Design review of a nanobody against dihydrofolate reductase

This site on a Burkholderiaceae dihydrofolate reductase asks a binder to satisfy two kinds of chemistry at once. A largely hydrophobic cleft is bordered by loops bearing charged side chains and exposed backbone, so a nanobody has to bury nonpolar surface without stranding polar groups. All structures and binding effects here are computed, and none has been tested experimentally.

Target sequence: MLNGKRISMIAAMARNRVIGAANDIPWRVPGEQRRFRQLTEGNLVVMGRRTFDSIGRPLPDRDVLVIGSRTVSIEGVLTCRSIQEAIEIISNDLRDEVFIAGGEQIYRQFLQYADTIYLTEIDLEPVGDTTFPDLPADFACVQKSHVAAPTAYTLMTYNRVLD

Starting nanobody: EVQLVESGGGLVQPGGSLRLSCAASGGTVSIFSMGWFRQAPGKEREFVAAIASSGGIIAYADSVKGRFTISADNSKNTAYLQMNSLKPEDTAVYYCAKLSFLTDPDWGQGTLVTVSS

Here is the predicted structure of the unmutated complex.
Amino acid sequence: MLNGKRISMIAAMARNRVIGAANDIPWRVPGEQRRFRQLTEGNLVVMGRRTFDSIGRPLPDRDVLVIGSRTVSIEGVLTCRSIQEAIEIISNDLRDEVFIAGGEQIYRQFLQYADTIYLTEIDLEPVGDTTFPDLPADFACVQKSHVAAPTAYTLMTYNRVLD
Amino acid sequence: EVQLVESGGGLVQPGGSLRLSCAASGGTVSIFSMGWFRQAPGKEREFVAAIASSGGIIAYADSVKGRFTISADNSKNTAYLQMNSLKPEDTAVYYCAKLSFLTDPDWGQGTLVTVSS
Repeated sequence: MLNGKRISMIAAMARNRVIGAANDIPWRVPGEQRRFRQLTEGNLVVMGRRTFDSIGRPLPDRDVLVIGSRTVSIEGVLTCRSIQEAIEIISNDLRDEVFIAGGEQIYRQFLQYADTIYLTEIDLEPVGDTTFPDLPADFACVQKSHVAAPTAYTLMTYNRVLD
Repeated sequence: EVQLVESGGGLVQPGGSLRLSCAASGGTVSIFSMGWFRQAPGKEREFVAAIASSGGIIAYADSVKGRFTISADNSKNTAYLQMNSLKPEDTAVYYCAKLSFLTDPDWGQGTLVTVSS
């Protein structure tokens, strides 16, 4: 929760928790992009500049806020240069929920506010030193689905349990 | 818009080697995350190997570990797959892809690899 906004995080990681620092993960989960769109459509999606650059195309039907200390104006995209500026923009947004789409630094900065985490675990153990943050003890897994595929994956939803 | 062109496929005997190339061009080209996939006749497309320069990630499917090596040359916007100790079960159309968690992959047209005696 951030100034009355629900904060949701959406991420994919390997079984050993490795992620790309810019959320540029080298694996594919069939239908993941459709699921991401369905969850975020009509909402504000917050990401770091390297994550934005890694997608290389617009996200239709969503507003995007890009955070980066060296970020300049980008056509059709909200931009800011600090987490404090991002918090102000999020607080003034009229929608009830905001999505955090990474990368690593952005996940770490917003984890304290997160109400829900949509996490995909891919059955791979890549070499890498950038990891998804450990979940605080007050998160509980409320949905878990294992999908058998040539590269298997597990879809998990975690909610913060404060009530 | 990014375009991906694979090359280097062909016919090779079991135990042989091939090197596949994937050249990226057009649009806002960045090879932060590139992958190789393959599809044998009658099978679904499967993951082979991927490389992401952000965070230094390299991943391989278990079936190719120790035999295949993925690399990239960012100055040429090109990813490579060195395939050694090839087996008949490696026969497939090999596709390269620009990967992102947040968007659908950009796919190349594919290059055929046939491993037979």

Residues are numbered sequentially along each chain, not by an antibody scheme. Mutations are always in the binder, and the baseline is the best design so far.

The first variant is A52E+L99V+F101M. In CDR2, A52 rests on target D24 and P26. In CDR3, L99 lies on target P26 and W27, and F101 enters the cleft around target I10, A11 and A12. The variant's affinity is estimated to be higher than the starting design's, and it becomes the baseline. E52 hydrogen-bonds to the backbone of target A21, V99 touches target P26 and R28, and M101 keeps the cleft contacts at target I10 to A12 while adding F36. The new bond or methionine's flexibility may help, but their effects cannot be separated.

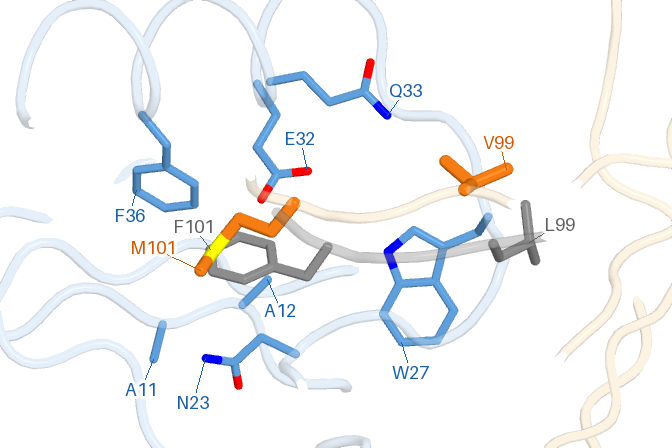
F101M and L99V near target A11, A12, W27 and F36, with old side chains gray, new ones orange and target residues blue. Each close-up shows one of several predicted models, with close polar atoms joined by dashes; the text counts only contacts that most of the models share.

Next is I31H+A59F+V99F. Binder I31 contacts target R50 and S54, A59 contacts target P126, and V99 sits on target P26 and R28. This variant is predicted to be a weaker binder than the baseline. F59 spreads onto target I25, W27 and L124, but H31 only grazes the surface, F99 loses target R28, and the framework loses target W27 and P150. The added bulk may shift the whole binder.

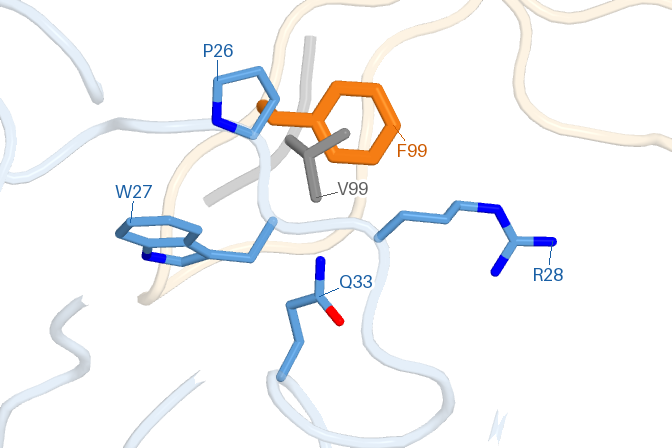
V99F beside target P26, W27 and R28.

Consider E52Y+M101V+L102S. Binder E52 bonds to target A21, M101 occupies the cleft, and L102 lies against target L59. The combination is expected to worsen binding sharply, and it yields no reliable bound structure. Shrinking adjacent hydrophobic residues could leave the cleft underfilled, though losing the glutamate may also matter.

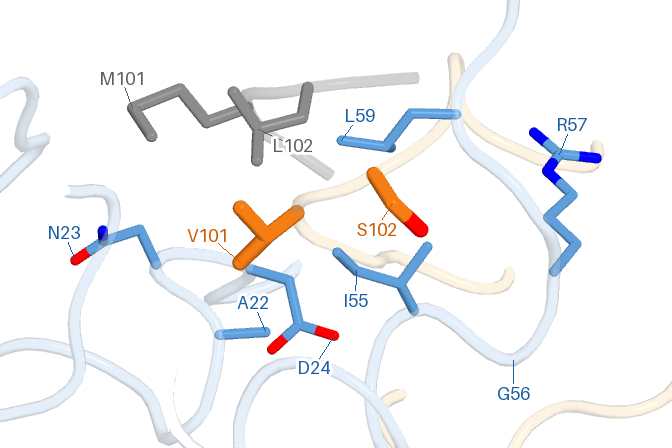
M101V and L102S laid onto the earlier design's pose, near target N23, I55 and L59.

G35Y replaces a CDR1 glycine that just brushes target P26. When it is introduced, predicted binding declines steeply, and the complex cannot be modeled with confidence. There is probably too little room here for an aromatic ring.

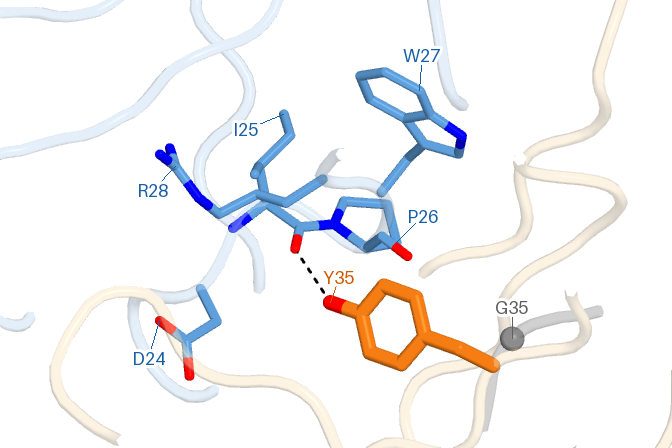
G35Y near target I25, P26 and W27.

In I57V+L102F, the outgoing I57 touches target G20, while L102 touches target L59 and makes a backbone hydrogen bond to target R62. Affinity is estimated to be higher than the baseline's, and both mutations carry forward. V57 settles on target V18 and I25, and F102 lies among target F36, T51 and I55. A phenyl ring plausibly suits this mostly nonpolar wall, although the valine may share the credit.

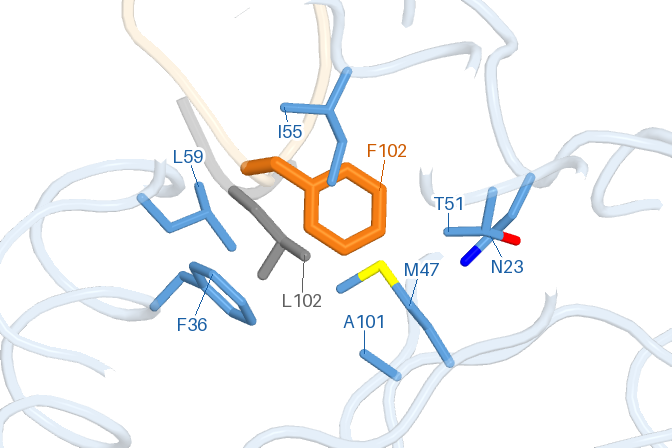
L102F among target F36, T51, I55 and L59.

D104L alters a CDR3 aspartate whose backbone hydrogen-bonds to target R57. The variant is predicted to be a much weaker binder than the baseline, with no dependable pose. Leucine could make the same backbone bond, so that contact does not explain the loss. The aspartate may shape the loop or complement the nearby positive charge.

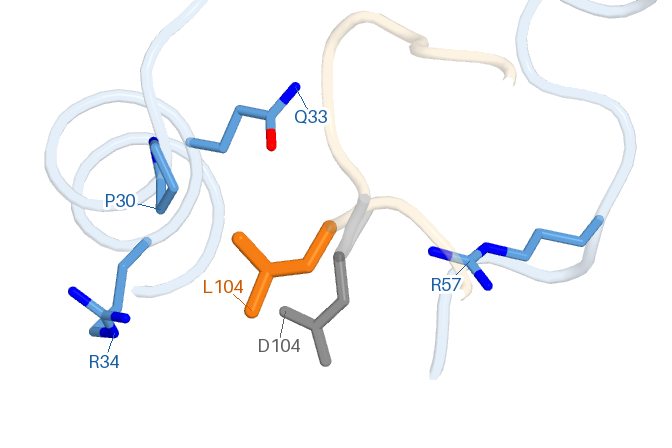
D104L near target Q33, R34 and R57.

Now take I31F+F102P+T103R. Binder I31 touches target A22 and R50, F102 lines the cleft wall, and T103 hydrogen-bonds to target Q33 and R57. These changes are expected to worsen binding greatly, and no convincing complex emerges. Proline removes the aromatic ring and constrains the loop, while arginine brings positive charge toward target R57, so either could be responsible.

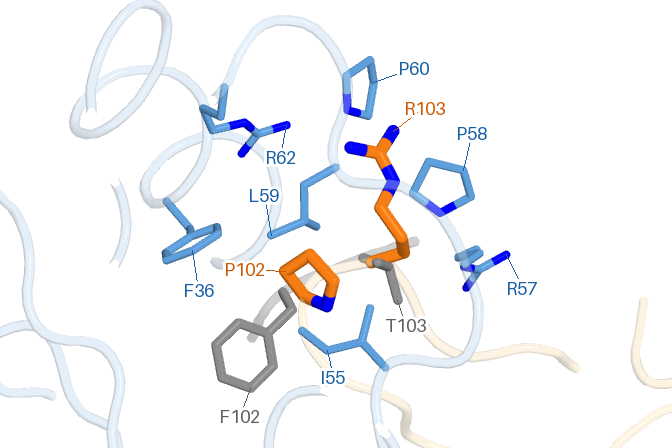
F102P and T103R laid onto the earlier design's pose, near target F36, I55 and R57.

V57I+M101F restores two starting residues, replacing a valine on target V18 and I25 and a methionine against target I10 to A12 and E32. With these in place, modeled binding falls far below the baseline. I57 trades target I25 for G20, and F101 keeps the methionine's partners and adds target F36. The contacts hardly account for so large a drop, though neighboring rings at binder positions 101 and 102 may crowd the cleft.

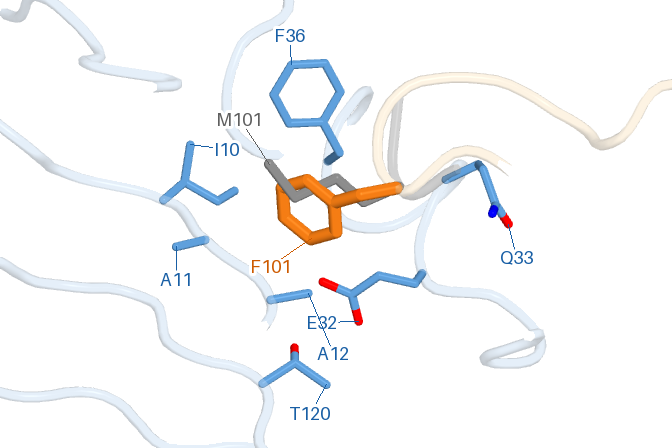
M101F among target I10, A11, A12, E32 and F36.

V57T changes that same valine, on target V18 and I25, to a polar residue of similar shape. Its affinity is estimated to be close to that of the baseline, which stays unchanged. T57 only skims the target loops around V18 and V127, suggesting that the valine's hydrophobic packing contributes little.

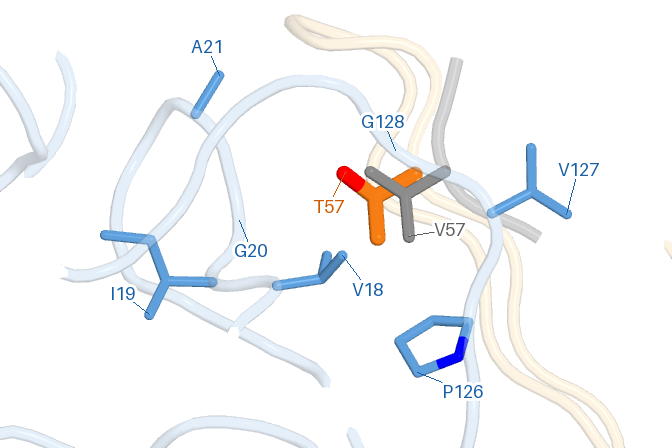
V57T near target V18, G20, P126 and V127.

V99L+M101F+F102L returns three CDR3 positions to their starting identities. V99 lies on target P26 and W27, M101 reaches the cleft floor, and F102 meets target F36, T51 and I55. The result is a weaker predicted binder than the baseline. L99 loses target W27, F101 exchanges target A12 and E32 for N23, and L102 loses target T51. Methionine followed by phenylalanine seems to fit the cleft better, though position 99 also changes.

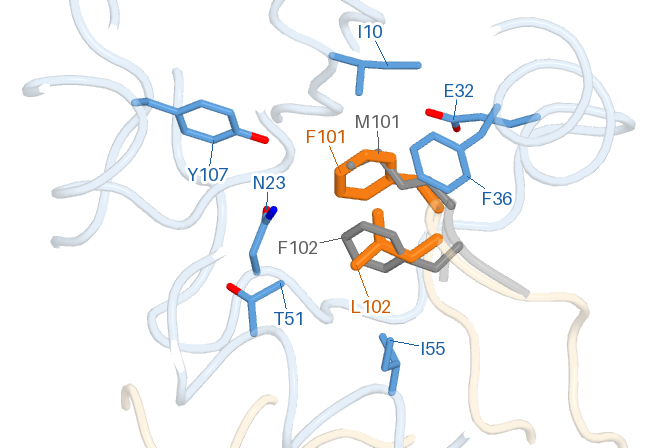
M101F and F102L near target I10, N23, F36 and I55.

Consider M34I, at a CDR1 residue with only marginal contact to target P26. It is predicted to improve binding and joins the baseline. I34 makes the same faint contact, so the interface offers no explanation. This position usually points into a nanobody's core, where isoleucine might steady the loop.

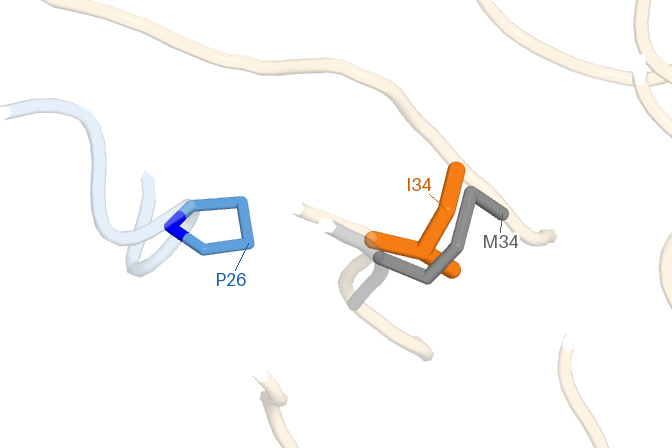
M34I near target P26.

In S33G+V99P+D104N, the original S33 hydrogen-bonds to the backbone of target D24, V99 rests on target P26, and the D104 backbone bonds to target R57. When these mutations are introduced, computed binding declines. P99 adds target W27 and N104 bonds to target R28, but G33 makes no lasting contact, and binder D106 loses its salt bridge to target R57. Those polar losses may outweigh the gains.

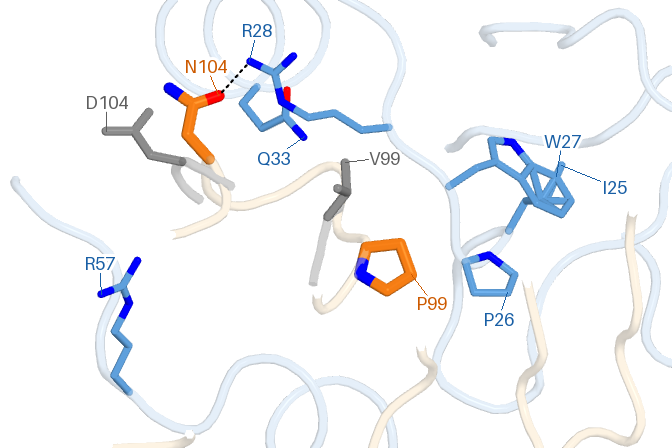
V99P and D104N near target P26, W27, R28 and R57.

V29I+S33A+S100N changes V29, which has no consistent target contact, S33, which bonds to target D24, and S100, which grazes target D24, E32 and Q33. Estimated affinity is higher than the baseline's, so all three are kept. I29 remains off the interface. A33 bonds to target D24 through its backbone and also touches target P26, while the N100 backbone bonds to target Q33. Binder G55 gains a backbone bond with target D129, although binder K98 loses a salt bridge to target D24. The benefit may come from better seating of the loops.

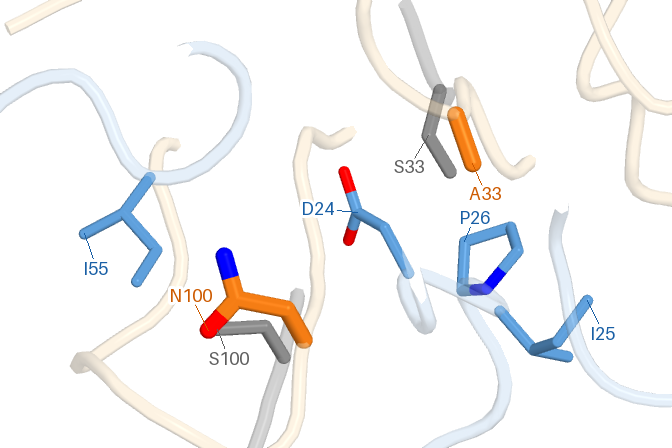
S100N and S33A near target D24, I25, P26 and I55.

Next comes A50M+E52K+F102M. Binder A50 sits on target P26, E52 bonds to the backbone of target A21 and A22, and F102 lies along the cleft wall. The variant is modeled as a far weaker binder than the baseline. M50 still touches target P26, and K52 forms a salt bridge with target D24, but the glutamate's bonds and the backbone link to target D129 disappear. M102 trades target T51 for A101. The new charge pair apparently cannot make up for the other changes.

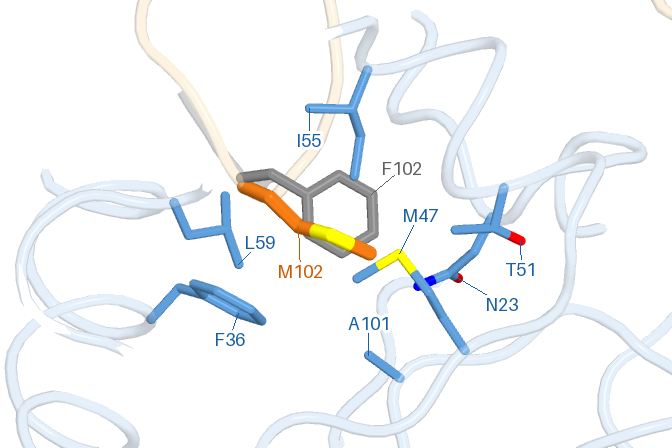
F102M among target F36, T51, I55 and A101.

Consider S53R, at a CDR2 serine with no persistent target contact. It is expected to improve binding and is carried forward. Binder R53 makes no stable contact either, so the gain is unexplained, though longer-range electrostatics or loop shape could contribute.

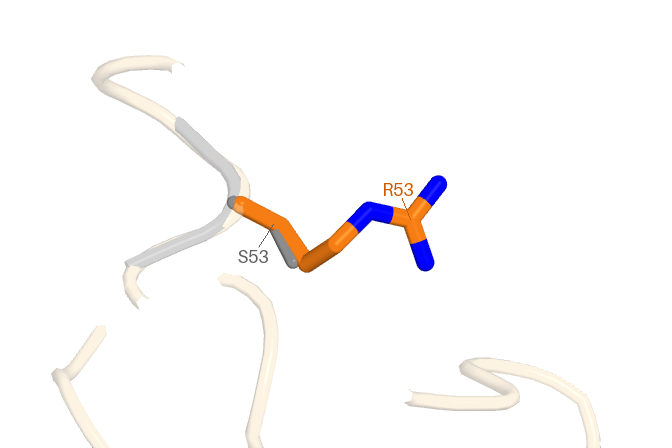
S53R, with no target residue close enough to be drawn.

G55Q+T103Y replaces the glycine that bonds backbone to backbone with target D129 and the threonine that hydrogen-bonds to target R57. With this pair, predicted binding declines sharply. Q55 moves onto target G20 and A21, and Y103 lies across target R57, L59 and P60, bonding to the backbone of target P58. Both original bonds vanish, as does binder A33's hold on target D24. The larger side chains seem to gain surface by displacing polar anchors.

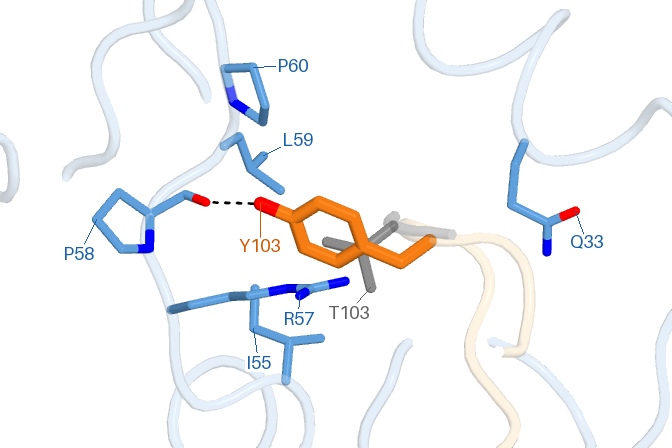
T103Y near target R57, P58, L59 and P60.

In I34F+A59W+K98S, the outgoing I34 brushes target P26, A59 touches target P126, and K98 hydrogen-bonds to the backbone of target S54 and I55. Affinity is estimated to be far lower than the baseline's, and no trustworthy pose is found. Serine is too short to replace the lysine, and either ring could cause crowding, so the cause is uncertain.

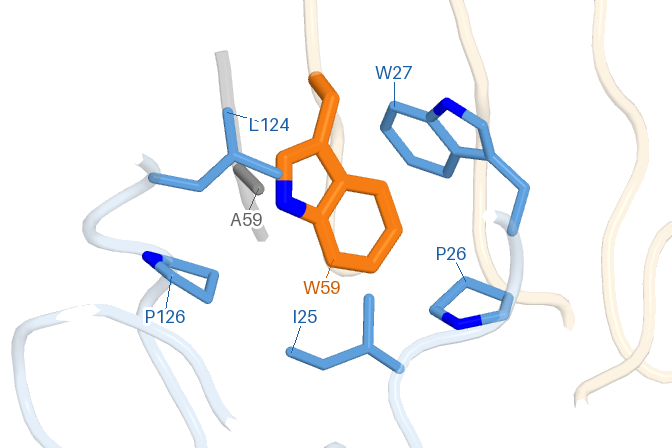
A59W near target I25, W27, L124 and P126.

G35W+G56W+I58Y alters G35, which skims target P26, G56, which skims target V127 to D129, and I58, whose backbone pairs with target V127. This variant is predicted to bind much more weakly than the baseline. Y58 preserves the pairing, and W56 gains nothing. W35 covers target P26, W27 and R28, but binder F37 loses target P26 and W27, and binder R53 approaches the like charge of target R50. Together with G35Y, this suggests that a ring at position 35 disrupts the framework's seating.

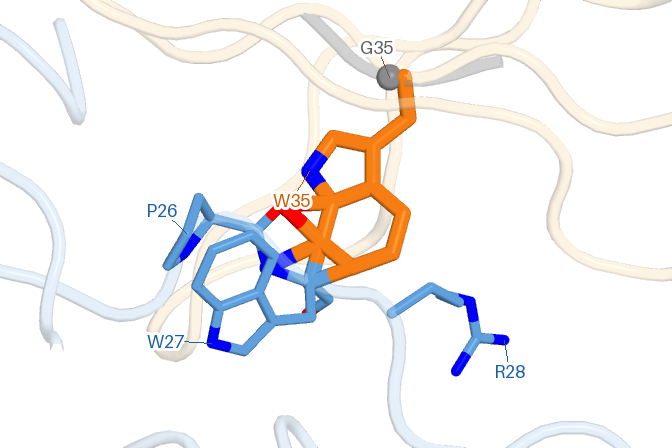
G35W against target P26, W27 and R28.

The best design overall carries V29I+S33A+M34I+A52E+S53R+I57V+L99V+S100N+F101M+L102F. It is predicted to bind far better than the starting nanobody, and its interface is modeled with confidence.

Final sequence: EVQLVESGGGLVQPGGSLRLSCAASGGTISIFAIGWFRQAPGKEREFVAAIERSGGVIAYADSVKGRFTISADNSKNTAYLQMNSLKPEDTAVYYCAKVNMFTDPDWGQGTLVTVSS

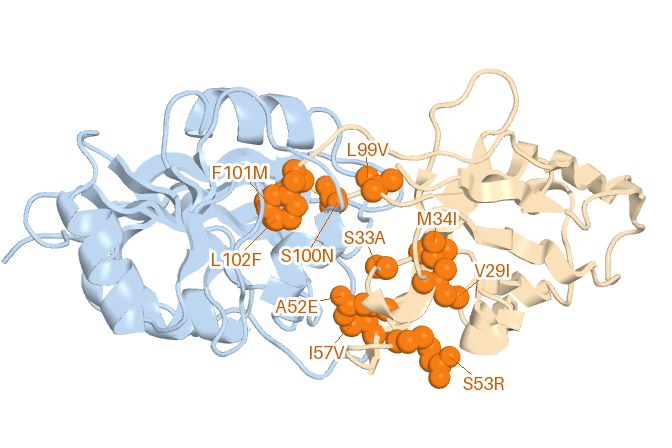
The whole final complex, with the target pale blue, the binder pale orange and side chains that differ from the start as orange spheres.

For this target, the predictions favor a hydrophobic CDR3 tip, with flexible methionine at binder position 101 near target A11, E32 and F36, and phenylalanine at 102 against target F36, T51 and I55. The target's P26 to R28 stretch is best covered by binder F37 and F47, with compact residues at 33, 50 and 99 and glycine at 35. Around the rim, the favored binder keeps E52 bonded to the backbone of target A21 and A22, K98 to that of target S54 and I55, and G55 and I58 paired with target D129 and V127. Binder T103, D104 and D106 supply polar and acidic partners for target R57. Binder I34 and R53 are each favored for reasons the contacts do not reveal, and position 57 accepts valine or threonine.

The predictions argue against a ring at binder position 35 and leucine at 104. Less directly, since these came in combinations, they disfavor shrinking the CDR3 tip, placing phenylalanine at both 101 and 102, and adding bulk at 55, 59 or 103 or anywhere it costs the rim its hydrogen bonds.